# Mutating a minibinder against pseudouridine synthase

The target is a pseudouridine synthase from Betaproteobacteria.

Target sequence: MAEPIRLSKLMSERGLCSRRKADVLRGLAPAGRLDIDSQGLLVFTQDGRIAKHLIGADSEIEKEYLVRVAGSLDERNLARLNHGLTLDGAKLKPAKVSWQNQDQLRFILKEGKKRQIRRMCEMVGLKVLGLKRVRIGKVMLGDLPEGQWRYLREDERF

Starting binder: SERAERENRLFLAVLERRAESMPEEEAETFIDEAARVLDSIEEALGLDGGEPFVLNLSEPATAAFAGLELGDAVGVDGMSEDEALRRYLELKQ

Co-folded model of the target and the binder:
Amino acid sequence: MAEPIRLSKLMSERGLCSRRKADVLRGLAPAGRLDIDSQGLLVFTQDGRIAKHLIGADSEIEKEYLVRVAGSLDERNLARLNHGLTLDGAKLKPAKVSWQNQDQLRFILKEGKKRQIRRMCEMVGLKVLGLKRVRIGKVMLGDLPEGQWRYLREDERF
Amino acid sequence: SERAERENRLFLAVLERRAESMPEEEAETFIDEAARVLDSIEEALGLDGGEPFVLNLSEPATAAFAGLELGDAVGVDGMSEDEALRRYLELKQ
Repeated sequence: MAEPIRLSKLMSERGLCSRRKADVLRGLAPAGRLDIDSQGLLVFTQDGRIAKHLIGADSEIEKEYLVRVAGSLDERNLARLNHGLTLDGAKLKPAKVSWQNQDQLRFILKEGKKRQIRRMCEMVGLKVLGLKRVRIGKVMLGDLPEGQWRYLREDERF
Repeated sequence: SERAERENRLFLAVLERRAESMPEEEAETFIDEAARVLDSIEEALGLDGGEPFVLNLSEPATAAFAGLELGDAVGVDGMSEDEALRRYLELKQ
């Protein structure tokens, strides 16, 4: 495990300790939060109305994921991923789930319960190897390289 | 402000605690990616602070910001820093 003195020095060298992070993050809301084991698209905004639209309890906005999996999936279990699963004592909203390629599933969801895709895959005997969000509504990850950022395009605005 | 300074200390404490639980190489990548995300946010806000923007987060970068919903729905006023830290660490998924 990493030593505290080395971590403190590393954080200082990367400018984390000397930055005014609170001012940078003030009012900034990541929308469509990603689980700790995930990657991909995250929208940032200082407008709470946009954040509420994207992640609010009444939001109907689609969120699209590419999910790399291991295991077998027959037609019955693929149908279960689309409709009929229960999480936390509640029936899930219908999803759109299809094969993208040999080992990636494409999930389109209108809800985001904690670790939902991972739990759905577990119920049908699949192991999730990677989970990447590629779309929130009209906002597409596209060819934006990993670690890079861009403003929303005119046609992506909410 | 004092609230902003407290939130900054808590954010850094969360990063440090998460990194301490990692192998050394993972911890270094995690810290590097966190710093890169903050640099990106500062750049985006500095150019046009009112405009929404997107990042393509790596898995380590996502781990750094799993508790970033710090101020919106979660109040930590009146808690000790240890209690606030535990609450933020519980917000990882």

Every structure here, and every gain, loss or tie in binding, is a computational estimate rather than a measurement.

1. The first mutant is L38R/L55P. In the starting binder, our first incumbent, Leu38 grazes target Leu16 and Arg19, while Leu55, in the binder's strand, hydrogen-bonds backbone to backbone with target Leu42 and rests against Phe44 and Trp149. The prediction: a far worse binder. No reliable pose emerges. Proline lacks the amide hydrogen used in strand pairing, a plausible cause, though Arg38 may contribute.

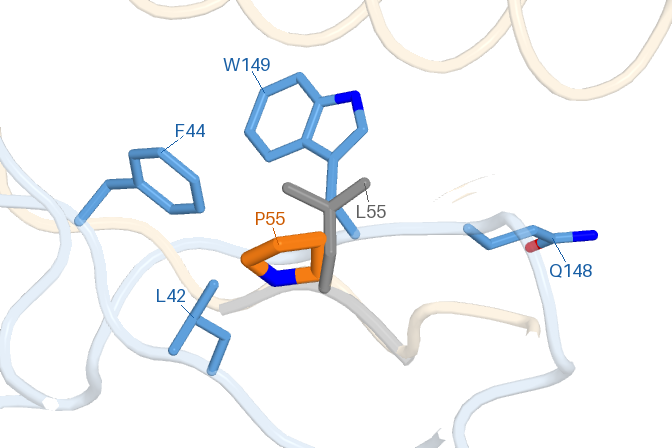
L55P near target Leu42, Phe44 and Trp149, with the old side chain gray, the new one orange and target residues blue. Throughout, dashed lines are the polar contacts of just the one model drawn; some don't hold up in repeat predictions, and the text doesn't count them.

2. N8Q/E59P changes Asn8, which touches target Lys21, and Glu59, beside the similarly charged target Asp37. Following these mutations, the target should be bound about as well as by the incumbent. Gln8 hydrogen-bonds to the backbone of target Leu16, Cys17 and Ser18, and Pro59 meets Gln39. Losses elsewhere, including a salt bridge to target Arg19, may offset this.

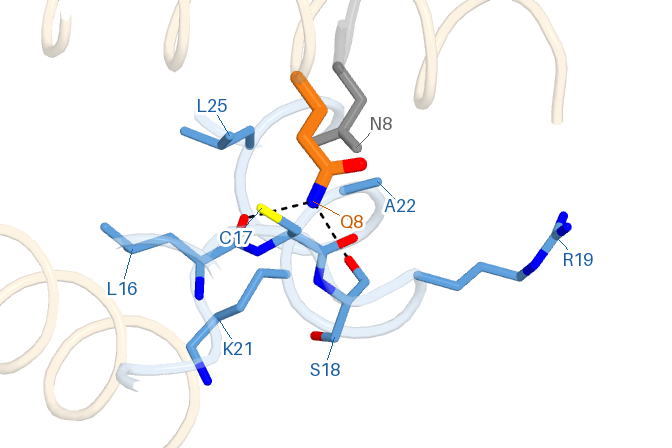
N8Q with target Leu16, Cys17, Ser18 and Lys21.

3. E42L/N56S replaces Glu42, salt-bridged to target Arg19, and Asn56, nestled among target Leu141, Leu144, Pro145 and Glu146. Afterward, the binder is predicted to hold on more loosely than the incumbent. Leu42 cannot form the bridge. Ser56 keeps the backbone pairing but loses a hydrogen bond to target Leu144 and much of the packing. Either loss could matter.

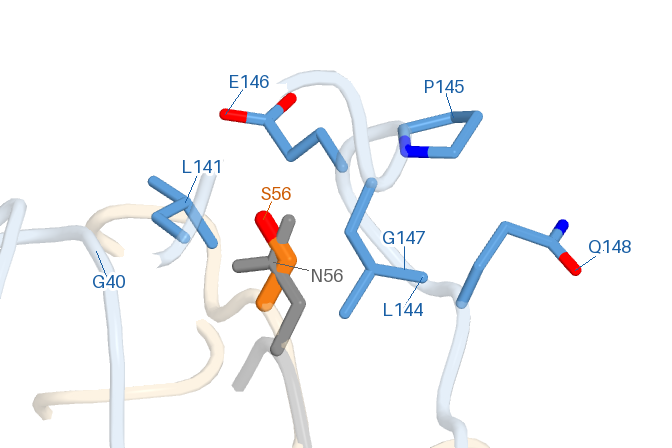
N56S with target Leu141, Leu144, Pro145 and Glu146.

4. S21D/F53H alters Ser21, which skims target Met1, and the strand's Phe53, seated against target Leu28, Phe44, Trp149 and Tyr151. For predicted binding, the pair is strongly detrimental. Asp21 stays peripheral, while His53 keeps the aromatic neighbors but loses target Leu28. A smaller, more polar ring probably suits this hydrophobic patch poorly, although the mutation is not tested alone.

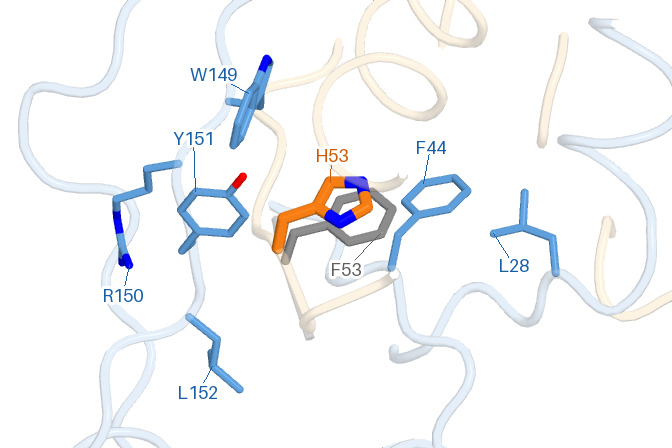
F53H among target Leu28, Phe44, Trp149 and Tyr151.

5. L68F/D72T lies in the third helix, where Leu68 contacts target Pro30 and Asp72 has no steady partner. This mutant's computed binding is on par with the incumbent's. Phe68 only brushes target Pro30 and Thr72 remains unengaged, so neither seems to add useful contact.

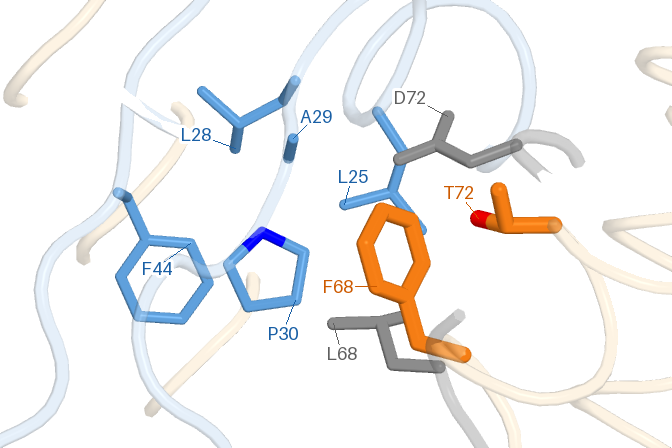
L68F/D72T near target Leu25, Leu28 and Pro30.

6. D48F/E59L removes two acids: Asp48, which touches target Tyr151, and Glu59, next to target Asp37. In the prediction, the mutant performs like the incumbent. Phe48 retains the packing and backbone hydrogen bond to target Tyr151, and Leu59 lies against target Asp37 and Ser38. As in mutant 2, relieving the like-charge pairing brings no evident benefit.

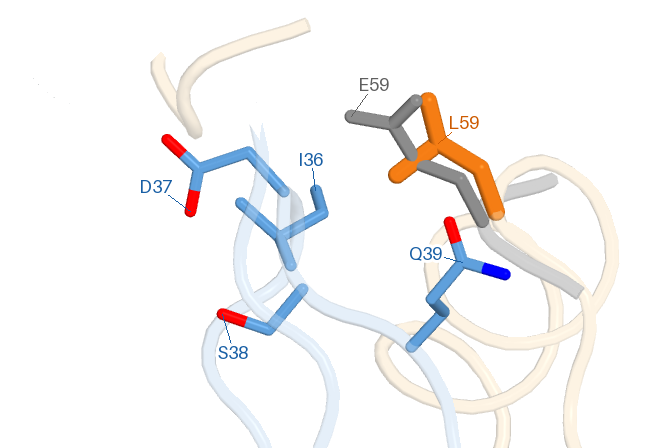
E59L beside target Asp37 and Ser38.

7. L12Y/E20S changes the first helix, where Leu12 leans on target Met11 and Leu16, and Glu20 on target Leu7. The prediction: essentially no change in binding. Tyr12 meets target Arg19 and Arg20 instead, and Ser20 hardly reaches the target. The helix appears to trade one set of contacts for another.

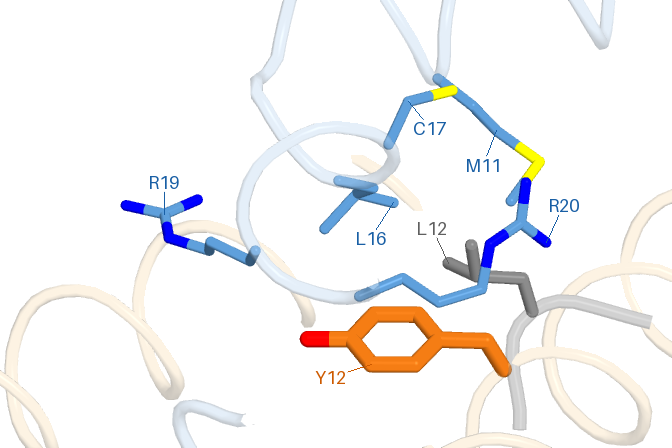
L12Y with target Met11, Leu16, Arg19 and Arg20.

8. N8Q/E51R replaces Asn8, against target Lys21, and loop residue Glu51, which touches target Tyr151 and forms a salt bridge with Arg157. Following these mutations, the target is expected to be bound better than by the incumbent, and both carry forward. Gln8 hydrogen-bonds to the backbone of target Leu16 and Ser18, and Arg51 to that of Leu152. Longer side chains reaching backbone groups may explain the gain. N8Q's earlier tie hints at a role for Arg51, without isolating it.

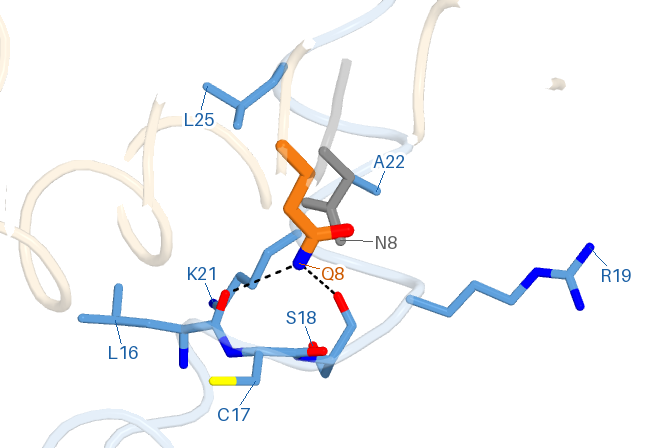
N8Q with target Leu16, Ser18 and Ala22.

9. R51M/F65Y swaps the new Arg51, which contacts target Tyr151 and Leu152, and Phe65, which lacks a steady contact. Afterward, the modelled binder holds on about as tightly as the incumbent. Met51 loses the hydrogen bond but lies along target Tyr151 and Arg157, while Tyr65 reaches target Pro30, Leu42 and Phe44. Perhaps that bond is dispensable, or the new packing compensates.

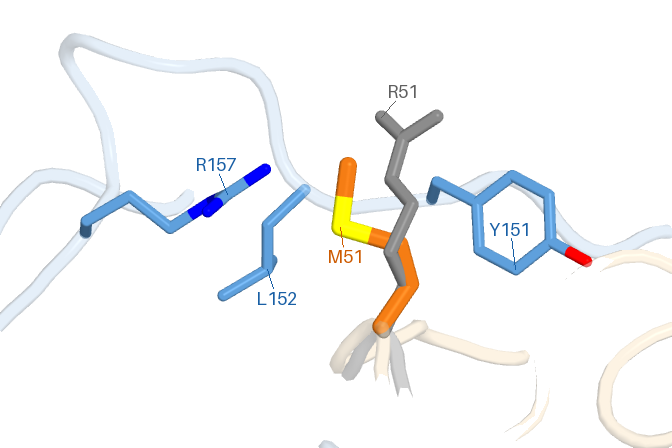
R51M beside target Tyr151, Leu152 and Arg157.

10. L47K/L70V changes Leu47, against target Trp149, and Leu70, against target Pro30. As far as predicted binding goes, the pair is neutral. Lys47 touches target Trp149 and Tyr151, its long carbon chain presumably standing in for leucine. Val70 drops out of contact at no apparent cost.

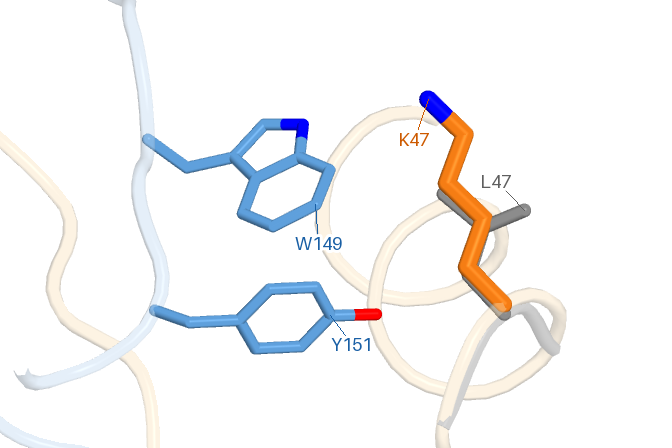
L47K with target Trp149 and Tyr151.

11. E7F/L70R alters Glu7, which grazes target Arg26, and again Leu70, beside target Pro30. This mutant's estimated binding is level with the incumbent's. Phe7 finds target Leu25 and Arg70 makes only glancing contacts. Packing lost at target Ile36 may cancel any gain.

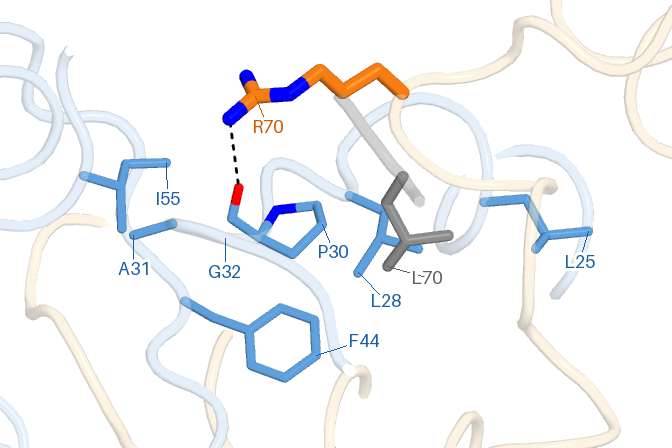
L70R near target Leu28, Pro30 and Ile55.

12. S21L/A44N replaces Ser21, on the fringe near target Met1, and the second helix's Ala44, which sits against target Trp149 and bonds through its backbone to Tyr151. The mutant is predicted to underperform the incumbent. Leu21 remains marginal. Asn44 loses both interactions, and binder Ser40 and Glu43 also let go of target Trp149, suggesting that a larger, polar residue fits poorly here.

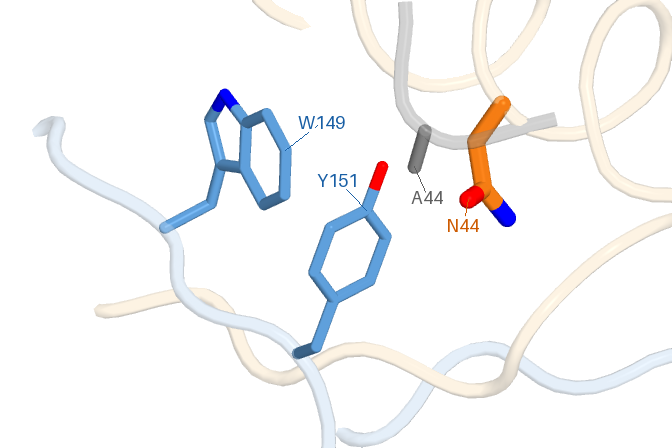
A44N facing target Trp149 and Tyr151.

13. Q8H/L55M changes Gln8, hydrogen-bonded to target Leu16 and Ser18, and Leu55, which pairs with target Leu42 and touches Phe44 and Trp149. The prediction: binding stays about the same. His8 keeps the bond to target Leu16, and Met55 preserves leucine's contacts. Unlike proline, methionine offers a normal backbone along with a flexible hydrophobic chain, which probably explains the tolerance.

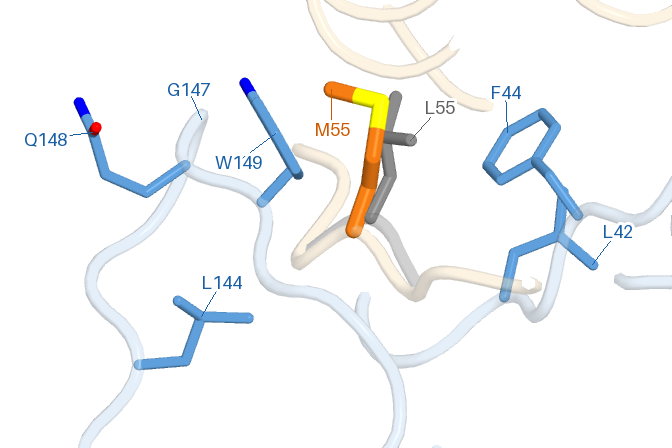
L55M with target Leu42, Phe44 and Trp149.

14. D72Y/K92R replaces Asp72, still without a steady partner, and Lys92, which touches target Ile36. Following these mutations, the target is predicted to be bound better than by the incumbent, and both are kept. Tyr72 settles against target Leu25 and Arg26, Arg92 makes no lasting contact, and binder Glu7 gains a salt bridge to target Arg26. The large ring plausibly reaches surface that aspartate and threonine miss, though neither mutation is tested separately.

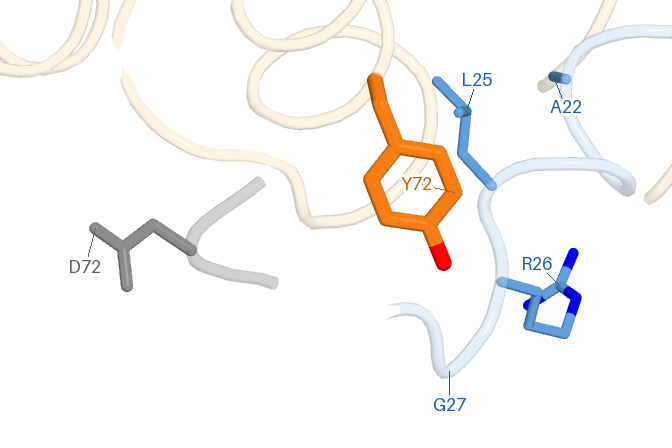
D72Y near target Leu25 and Arg26, with the old binder laid onto the new pose.

15. L15Q/N56G changes Leu15, now just brushing target Met11, and Asn56, which fits against the target's Leu141–Glu146 loop and hydrogen-bonds to Leu144. Afterward, the binder is expected to hold on far more loosely than the incumbent. Gln15 has no stable contact, and Gly56 retains only backbone bonds to target Gly147 and Gln148. Together with the serine mutant, this suggests that the asparagine side chain matters, though both mutants carry a second change.

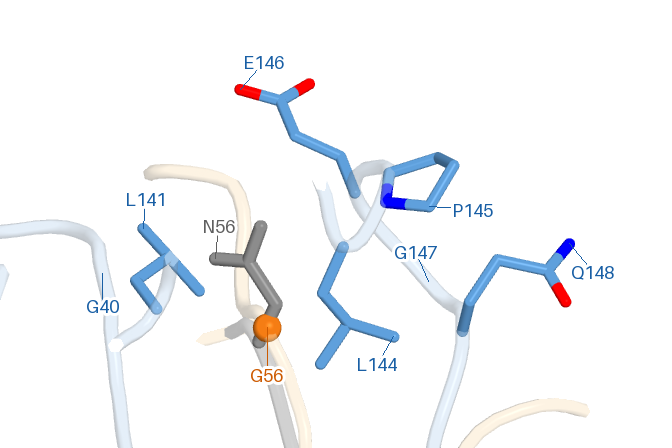
N56G with target Leu141, Leu144, Gly147 and Gln148.

The best design is mutant 14, which carries N8Q/E51R/D72Y/K92R. It has a confidently modelled interface and is predicted to bind far better than the start.

Final binder: SERAEREQRLFLAVLERRAESMPEEEAETFIDEAARVLDSIEEALGLDGGRPFVLNLSEPATAAFAGLELGYAVGVDGMSEDEALRRYLELRQ

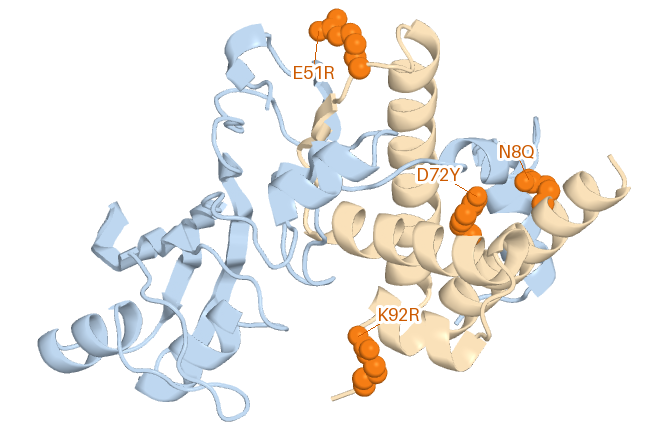
The final complex, with the target pale blue, the binder pale orange and side chains that differ from the start as orange spheres.

The predictions favor a binder whose residues 52–57 pair with the target's backbone and fill the surface alongside it. That means phenylalanine at 53 and leucine or methionine at 55 for the hydrophobic patch around target Phe44, and asparagine at 56 to pack and hydrogen-bond at target Leu144. Nearby, a small residue at binder position 44 appears to let the second helix lie against target Trp149.

Around this core, the favored design has hydrogen-bond donors at binder positions 8 and 51 and an aromatic ring at 72, though each arrives in a paired mutation, and 8 and 51 accept alternatives. Binder positions 47, 48, 59, 68 and 70 tolerate the substitutions tried without predicted gain. The changes to avoid, judging from the paired mutants, are proline in the binder's strand, histidine at 53, a shortened side chain at 56 and a larger polar one at 44.